Reading a binder's interface, one mutation at a time

The target is a treble clef zinc finger domain-containing protein from Coprococcus, and the sequence shown may be one domain of it. The binder is a minibinder of 67 residues. Structures and outcomes alike are computed, not measured: a model generates each interface, and the effect on binding is a prediction from scoring it.

Target: MLAGYNDLATTDKNLLSDWDYEQNRIQPTEVSRTSAKRAWWKCRHGHSWSMKINERTILGKGCRICEQEYLSVFPAFALSYYSHIKGLKIELGSDRVLGIPLDTYIPSEQVAIEVNSGSEDMEILKEHLCQQRGIKRIKLPMKTNETEIAYAQRIKAAFQSVHIFITSDTEEDVGTIRNVFENWRNSQ

Starting design: SKKEEGERFLKRVEEKAAKIDDEKEIIKFLGSALKYAFKNFPDDLRFIQRVAGTRMLLYFEFKDRQQ

Co-folded model of the target and the binder:
């Protein structure tokens, strides 16, 4: 391997800003992009993590902590996005209707979409209060290891169950949502 | 209370976002709002999600008023 020719610092210059020069003994000029060696990375938001070089270059993986943060808010992002493209007003985290918070409430449809679960007693209480008020309560937590595309398809099915049809391409939708999130994160 | 602090924060975000006319400015502002929520309300996933969803709505309201 020739430094300045086929090394990581030459072939993947965009990754050098994430290289943790303080923790790594090896330099990006000393390894190829296909290396299975682990390196220390530090993202622009101050997160530190260990990851194989080829996971960054070949698999395109990034900061695991940033990804976890994104996935933690993806349900709320996606529901707000889809409500907007259907022209639906929504209330987020509002206690207006039940006296206790609903994650996403769509007043025009009398539908609540809940992406979190509370205690067993709270779930029973919410279900009773919704039934008393004629509110359809849809539980839609994102599953462990579920992809954004799979979850977004479940969102579309939930809207379809109340006769709201979302005909956009789901892969394109997810790309749009992620681009909006990443543009905002990276503008810092 | 912490709940009241969160409500005041979100109200200020909504009020300021409504006055922003520049796309780079609103993107930067809404990004900072979610970052603030993660930092200052780390144990309140529901509030963080509420901020994230509100951020998306405010961005689309900005796009709508640019038409």
């Amino acid at each position: 391997m020739l430094a300045g020719y086929n090394d990581l610092a030459t072939t993947d210059k965009n990754l050098l800003s994430d290289w943790d020069y303080e923790q790594n003994r090896i330099q990006p000029t000393e390894v190829s992009r296909t290396s299975a060696k682990r390196a220390w990375w530090k993202c622009r938001h101050g997160h530190s993590w260990s990851m194989k070089i080829n996971e960054r270059t070949i698999l395109g993986k990034g900061c695991r902590i940033c990804e976890q943060e994104y996935l933690s808010v993806f349900p709320a992002f996606a529901l707000s996005y889809y409500s907007h493209i259907k022209g639906l007003k929504i209330e987020l985290g509002s206690d207006r209707v039940l006296g206790i918070p609903l994650d996403t409430y769509i007043p025009s449809e009398q539908v609540a979409i809940e992406v979190n679960s509370g205690s067993e007693d709270m779930e029973i209480l919410k279900e009773h209060l919704c039934q008393q008020r004629g509110i359809k309560r849809i539980k839609l937590p994102m599953k462990t290891n579920e992809t954004e595309i799979a979850y977004a398809q479940r969102i579309k099915a939930a809207f379809q169950s109340v006769h709201i049809f979302i005909t956009s391409d789901t892969e394109e939708d997810v790309g749009t949502i992620r681009n909006v999130f990443e543009n905002w994160r990276n503008s810092q | 209370s912490k709940k009241e602090e969160g409500e005041r924060f979100l109200k200020r975000v909504e009020e300021k976002a409504a006055k922003i006319d520049d796309e780079k400015e609103i993107i930067k502002f809404l990004g900072s709002a979610l970052k603030y929520a993660f930092k200052n309300f780390p144990d309140d996933l529901r509030f963080i999600q509420r901020v994230a969803g509100t951020r998306m709505l405010l961005y689309f309201e900005f796009k709508d008023r640019q038409q």

The starting design meets the target with its second and third helices. From helix 2, the binder's Ile27 and Leu30 rest on the target's Trp184, Leu34 on Phe181, and Phe38 on Glu69 and Val73, while the backbone of Lys28 hydrogen-bonds to Gln188. Helix 3 supplies more. The binder's Arg46 forms a salt bridge with the target's Asp103, Gln49 hydrogen-bonds to Asn116 and the backbone of Ser72, and Arg50 reaches the backbone of Leu92. Leu57 sits against Ser80, Ile90 and Leu92, Met56 against Phe77, Ser80 and Tyr81, and Phe60 against Tyr81 and His84. Arg55 and Tyr59 lie on Trp184. Each step below mutates the working design, which is the best one so far, and asks how the prediction moves.

Is A52I/L57K likely to strengthen binding? No, it probably weakens it, and by a large margin, so the starting design stays the working design. Both positions are in helix 3, where the binder's Ala52 touches the target's Val73 and Leu57 touches Ser80, Ile90 and Leu92. With both mutations the model no longer settles on a trustworthy placement, so there are no new contacts to read. A charged lysine is probably a poor replacement for leucine beside Ile90 and Leu92, but the two mutations are not separated here.

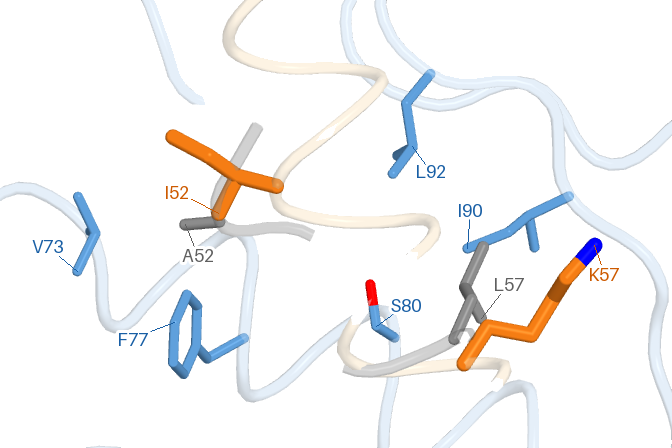
Close-up of A52I/L57K near the target's Val73, Phe77, Ser80, Ile90 and Leu92, with the old side chains gray, the new ones orange and the target's residues blue. In every panel, a dashed line is a polar contact in that particular model; the text follows the consensus of the predictions, so the two can differ.

I'd welcome your opinion on whether L30A/L34S/L45P/I48A pushes the predicted affinity up or down. Down, and far down, so the working design is unchanged. In it, the binder's Leu30 lies on the target's Trp184, Leu34 on Phe181 and Leu45 on Ser72, while Ile48 only grazes Val73. The mutated binder again has no placement worth reading. The likeliest reason is lost nonpolar surface together with a proline inside helix 3, which tends to disrupt a helix, though no single mutation can be blamed.

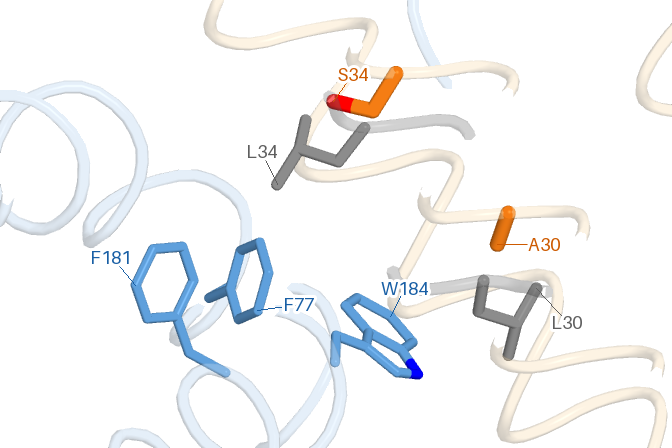
Close-up of L30A and L34S near the target's Phe77, Phe181 and Trp184.

May I ask whether the K35S variant binds the target less or more avidly than the working design? More avidly, the prediction says, by a plain margin, and K35S is carried forward. Position 35 is in helix 2. Lysine has no lasting contact there, and serine makes only a light one with the target's Arg185. Removing a positive charge from the neighborhood of a positive arginine may help, but so slight a contact does not fully account for the gain.

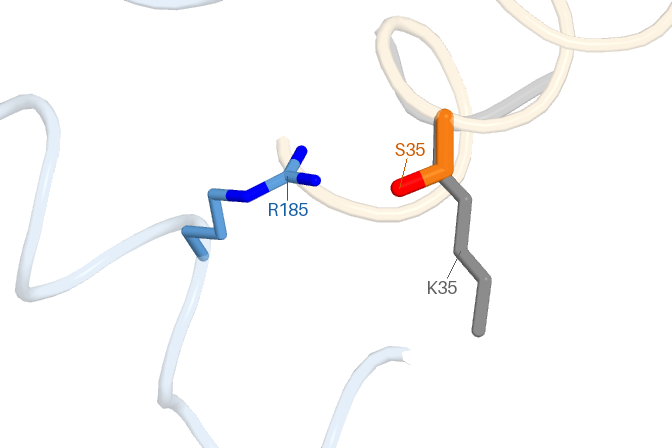
Close-up of K35S near the target's Arg185.

Does K28R/R50H tend to improve or spoil binding to the target? It tends to spoil it, by prediction, and the working design stays as it is. On helix 2, the binder's Lys28 lightly touches the target's Ser187 and Gln188, and arginine there has a backbone hydrogen bond to Gln188. On helix 3, histidine at position 50 keeps what arginine had, a hydrogen bond to the backbone of Leu92 and packing against that residue. Nothing in these contacts explains the drop.

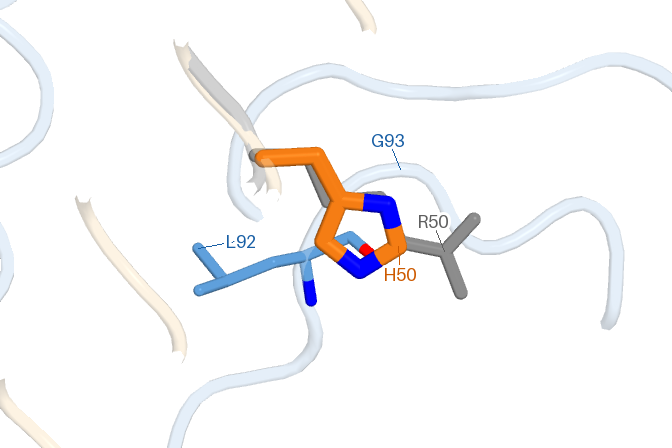
Close-up of R50H near the target's Leu92 and Gly93.

Is K28L/M56F/L57Y/D64G likely to strengthen binding? No, it probably weakens it severely, and none of the four is kept. The binder's Phe56 holds nearly all the neighbors of Met56, including the target's Phe77, Tyr81 and Trp184, and adds Ile177. Leu28 gains a backbone hydrogen bond to Gln188. The losses are elsewhere: Tyr57 keeps Ile90 but gives up Ser80 and Leu92, Gly64 no longer touches His84, and the unchanged Gln49 leaves Val73. The bulkier, more polar tyrosine perhaps fits leucine's place badly, but the step does not isolate it.

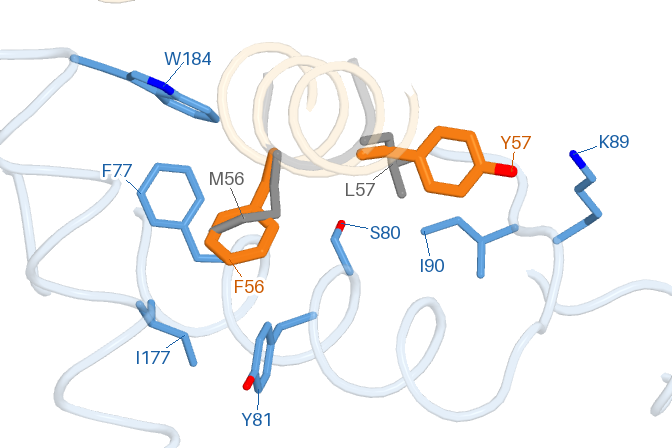
Close-up of M56F and L57Y near the target's Phe77, Ser80, Tyr81, Lys89, Ile90, Ile177 and Trp184.

Would you say R46Q/Q49M/M56L/Y59W pushes the predicted affinity up or down? Down, again by a large margin, and the working design stands. The binder's Arg46 has a salt bridge with the target's Asp103, whereas glutamine, being uncharged, manages only a hydrogen bond. Gln49 trades its hydrogen bonds to Asn116 and the backbone of Ser72 for methionine's packing on Val73, Pro75, Ala76 and Val115. Leu56 loses Val180, and Trp59 stays on Trp184 as tyrosine did. Lost polar pairing is a reasonable suspect, shared among mutations that came together.

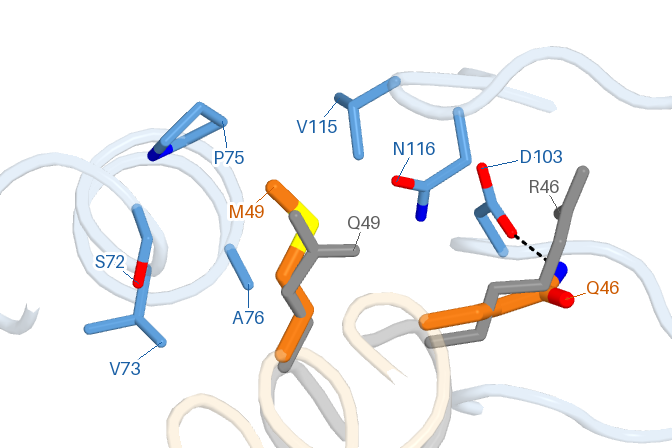
Close-up of R46Q and Q49M near the target's Ser72, Val73, Pro75, Ala76, Asp103, Val115 and Asn116.

Does the I48V/L57S variant bind less or more avidly than the working design? Much less avidly, according to the prediction, so neither mutation is adopted. The binder's Val48 grazes the target's Val73 just as isoleucine does. Ser57 is another matter: it touches Ser80 and Ile90 only lightly and no longer reaches Leu92. Serine is small and polar, so it probably cannot replace leucine's nonpolar contact. Position 57 looks the likelier source of the loss, although valine was never tried without it.

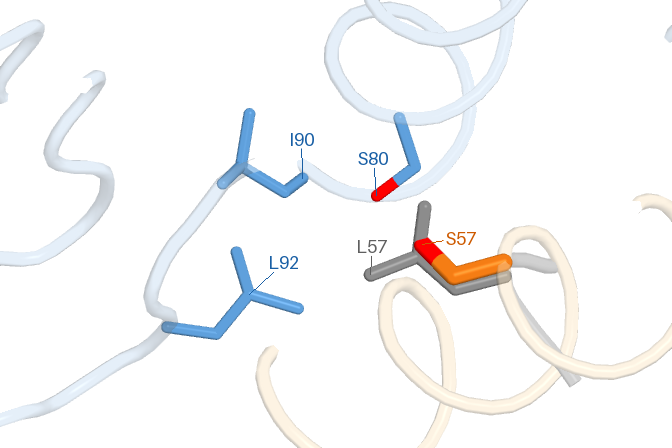
Close-up of L57S near the target's Ser80, Ile90 and Leu92.

I'd be glad to know whether F60W tends to improve or spoil binding. It tends to spoil it, the prediction says, and phenylalanine stays in the working design. The position is near the end of helix 3, beside the target's Tyr81 and His84. Tryptophan packs on the same two residues, so the contact list does not show why it does worse. Its greater size may be harder to fit, but that is only a guess.

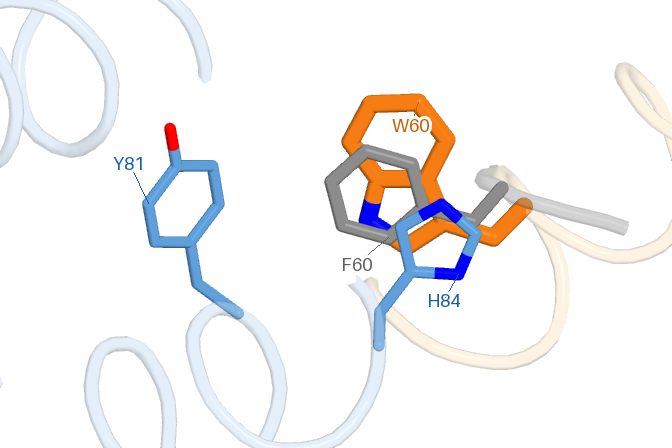
Close-up of F60W near the target's Tyr81 and His84.

Is L45R/F60L likely to strengthen binding? Yes, likely, by a plain margin, and both mutations join the working design. At the start of helix 3, the binder's Leu45 packs on the target's Ser72, and arginine instead hydrogen-bonds to Asn116. Leu60 keeps both Tyr81 and His84. Around them, the binder's Arg55 leaves Trp184 for Phe77 and the backbone of Val180, Ser35 moves onto Trp184, and Tyr59 loses it. A polar arginine suits a polar asparagine, which may be part of the gain, but the two mutations arrive together and neither can claim it.

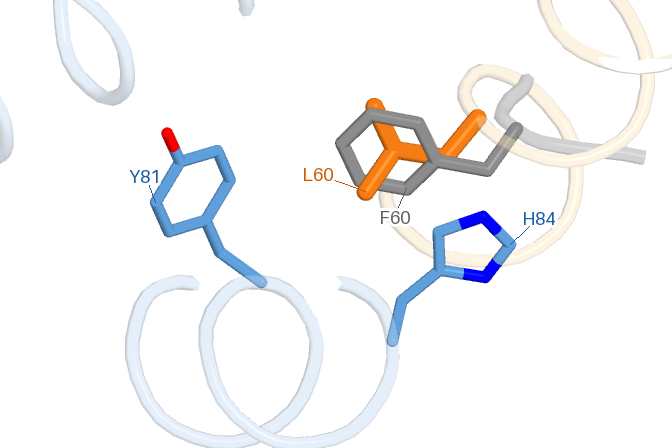
Close-up of F60L near the target's Tyr81 and His84.

Does G31S/F38W/I48T/D64N push the predicted affinity up or down? Down, and a long way, so the working design is retained. That is surprising from the contacts alone. The binder's Ser31 hydrogen-bonds to the target's Ser187 and the backbone of Trp184, Trp38 keeps Glu69 and Val73 and adds Phe181, Thr48 still grazes Val73, and Asn64 keeps the hydrogen bond to His84. Against this, Leu34 loses Phe181 and Arg45 loses Asn116. These losses hardly seem enough to explain so large a fall, and the cause stays open.

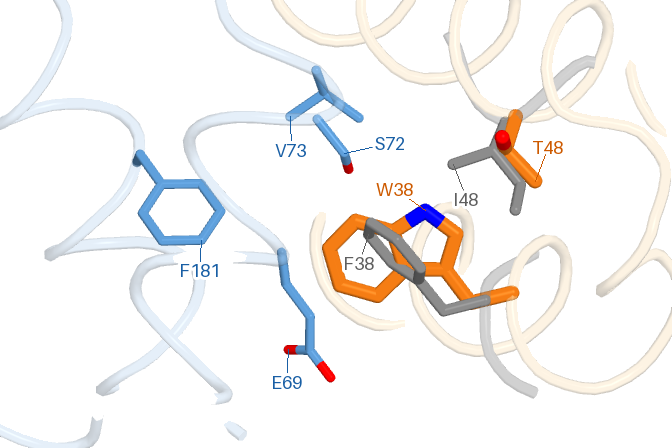
Close-up of F38W and I48T near the target's Glu69, Ser72, Val73 and Phe181.

May I ask whether I48L alone makes the binder bind less or more avidly? About equally avidly, by prediction, so the working design keeps isoleucine. The binder's residue 48 only skims the target's Val73, and leucine does the same, while the neighboring Gln49 picks up Ala76. Isoleucine and leucine are nonpolar and equal in size, so little change is what one would expect at so light a contact.

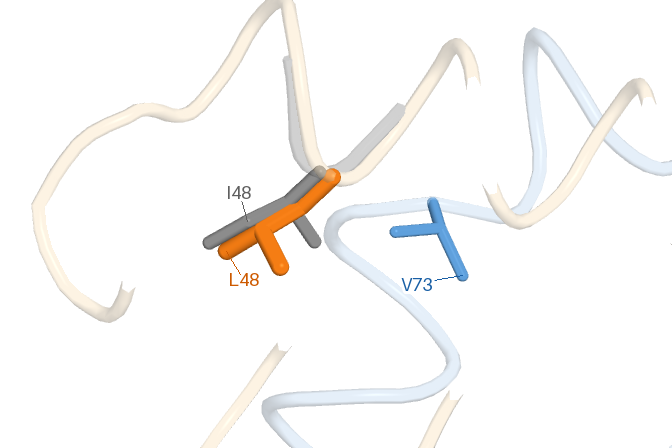
Close-up of I48L near the target's Val73.

Does I48W/A52L/G53N/R55F tend to improve or spoil binding? It tends to spoil it badly, the prediction says, and nothing is carried forward. The binder's Trp48 loses its touch on the target's Val73. Leu52 adds Phe77, and Asn53 adds Ala76 and Leu92 while keeping the backbone hydrogen bond to Ser80. Phe55 packs on Trp184 but gives up arginine's hydrogen bonds to Asn183 and the backbones of Val180 and Phe181. Nearby, Phe38 leaves Val73 and Met56 leaves Tyr81. Three larger side chains at positions 48, 52 and 53 may crowd this face of helix 3, though the step cannot say which matters.

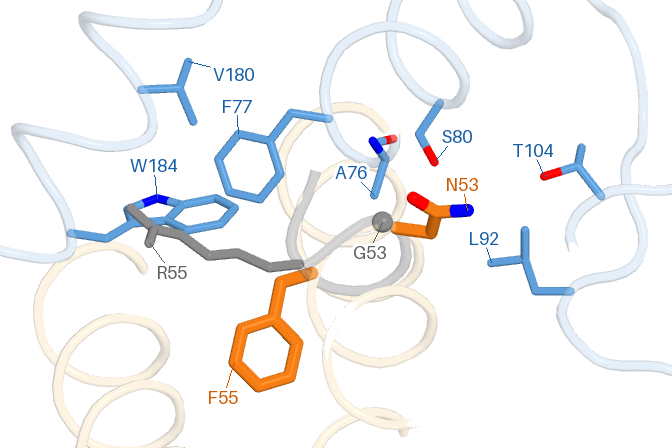
Close-up of G53N and R55F near the target's Ala76, Phe77, Ser80, Leu92, Thr104, Val180 and Trp184.

Is A18P/I48L likely to strengthen binding? No, it is probably neutral, and the working design does not change. The binder's residue 18 is in helix 1 and has no lasting contact with the target as alanine or as proline. Leu48 skims Val73 as before, and Gln49 again gains Ala76. With one position away from the interface and the other at its edge, a flat prediction is unsurprising.

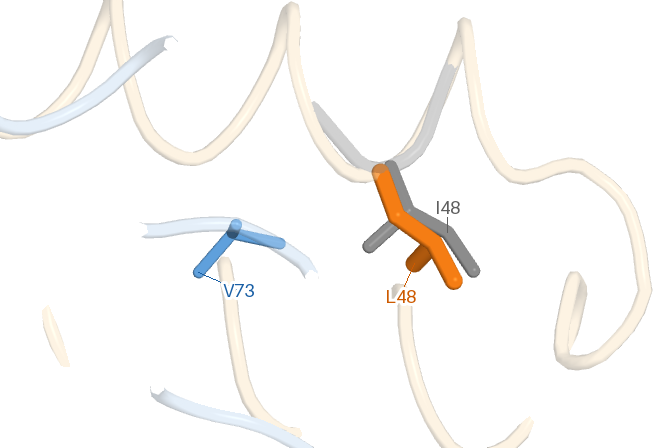
Close-up of I48L, here combined with A18P, near the target's Val73.

What is your opinion on K16I/I27P/I48L/R55L: does it push the predicted affinity up or down? Up, by a plain margin, and all four mutations enter the working design. The binder's Ile16, in helix 1, has no lasting contact, just like the lysine before it. Pro27 only brushes the target's Asn183, Trp184 and Ser187, where isoleucine packed. Leu55 exchanges arginine's hydrogen bonds to Asn183 and the backbones of Val180 and Phe181 for packing on Trp184. Leu30 also comes onto Trp184, and the backbone of Gly31 hydrogen-bonds to Gln188. Nonpolar leucine suits the broad aromatic Trp184, which may contribute. I48L is neutral by itself, so it is unlikely to explain the gain alone, but the other three are not separated.

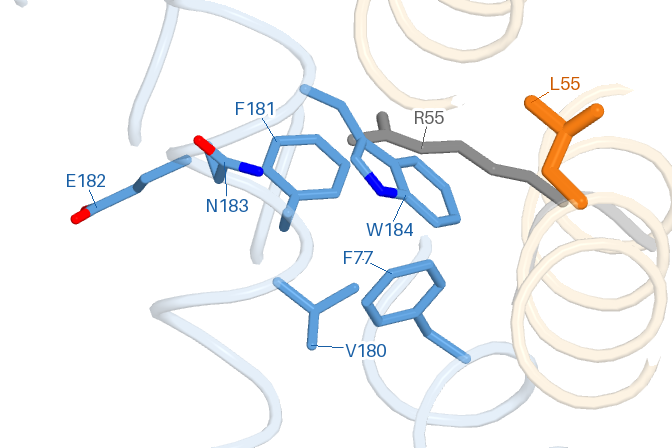
Close-up of R55L near the target's Phe77, Val180, Phe181, Glu182, Asn183 and Trp184.

Does the K28Q/L30I/Q49R/E61D variant bind less or more avidly than the working design? Equally avidly, as far as the prediction can tell, so the four are set aside. Each new side chain does much the same work as the old. The binder's Gln28 stays on the target's Ser187, Ile30 on Trp184, and Asp61 lightly against His84. Arg49 keeps the hydrogen bonds to Asn116 and the backbone of Ser72 and adds one to the backbone of Val115. Pro27 gains Trp184 and Ser187, while Gly31 loses Gln188. These like-for-like exchanges may simply balance out.

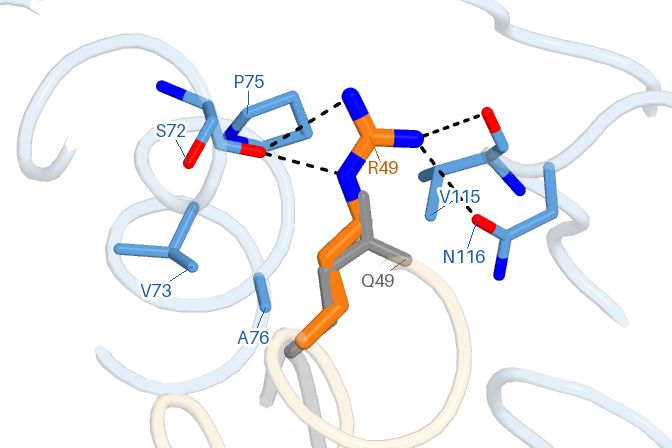
Close-up of Q49R near the target's Ser72, Val73, Pro75, Ala76, Val115 and Asn116.

Does L60T tend to improve or spoil binding to the target? It seems to do neither, by prediction, and leucine remains. The binder's Thr60 keeps the target's His84 but loses Tyr81, as expected of a smaller, more polar side chain. Asp64 also loses its hydrogen bond to His84, and Met56 loses Val180, while Gln49 and Ala52 gain contacts with Ala76 and Phe77. Gains elsewhere may offset the losses.

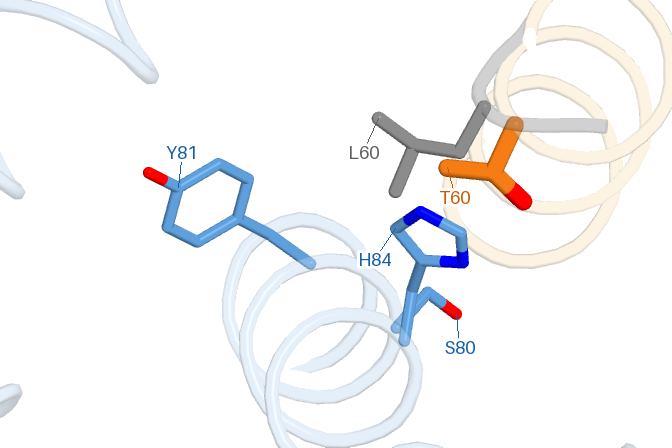
Close-up of L60T near the target's Ser80, Tyr81 and His84.

Is P27I/F29H/R45L/K63L likely to strengthen binding? No, probably neutral, and the working design stands. The binder's Ile27 packs on the target's Trp184 and has a backbone hydrogen bond to Ser187, more than proline offers. Leu45 packs on Ser72 where arginine only grazes Asn116. His29 and Leu63 have no lasting contacts, and neither did the residues they replace. Ser35 loses its hydrogen bond to Gln188, and Gly31 its backbone one, so the shifts plausibly cancel.

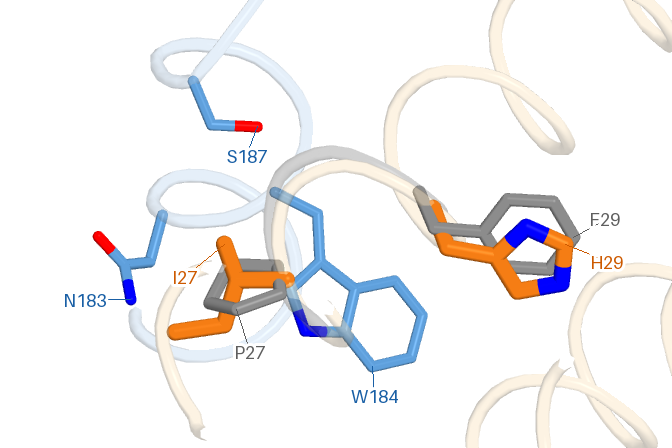
Close-up of P27I and F29H near the target's Asn183, Trp184 and Ser187.

The best design overall is therefore the one formed when K16I/I27P/I48L/R55L joins K35S and L45R/F60L. It is predicted to bind far better than the starting design, with a confidently modelled interface.

Best design: SKKEEGERFLKRVEEIAAKIDDEKEIPKFLGSALSYAFKNFPDDRRFLQRVAGTLMLLYLEFKDRQQ

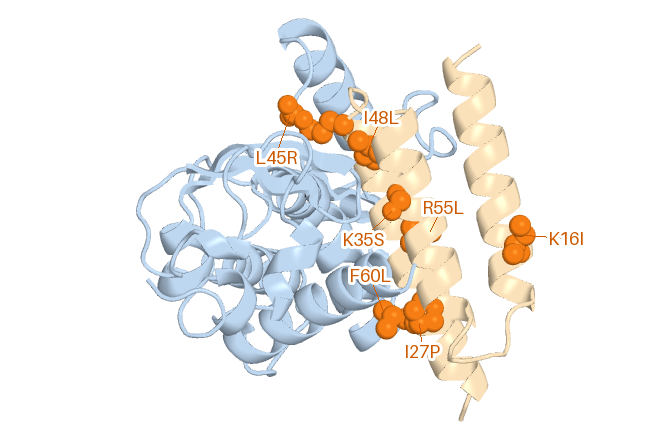
The whole final complex, with the target pale blue, the binder pale orange and the side chains that differ from the start shown as orange spheres.

What do the predictions favor against this target? First, nonpolar side chains over its nonpolar and aromatic surface. In helix 3 of the binder, Leu57 sits against the target's Ser80 and Ile90, and lysine, tyrosine and serine there all belong to variants predicted to be far worse. Met56 covers Phe77, Ser80, Tyr81 and Val180. Leu30 and Leu55 lie on Trp184, and Leu34 and Phe38 meet Phe181. Isoleucine at 30 appears acceptable, while phenylalanine at 55 occurs only in a much weaker combination.

Second, polar side chains at the polar edge. The binder's Arg46 pairs with the target's Asp103, Gln49 with Asn116 and the backbone of Ser72, and Arg50 with the backbone of Leu92. Arginine at 49 seems tolerated, whereas methionine arrives with a large predicted loss. Beside Arg185, serine at 35 is favored over lysine, a comparison made on its own.

Some places are forgiving. Position 48 accepts leucine or isoleucine, and position 60 takes leucine or threonine, though tryptophan is predicted to be worse than phenylalanine there.

What to avoid is a charge at position 57, proline within helix 3, and added bulk at the binder's small Ala52 and Gly53, which lie by the target's Val73 and Ser80. Those warnings come from mutations tried in groups, so they are sensible cautions, not settled rules. Contact counting has limits too: some variants keep or gain contacts and are still predicted to bind less well.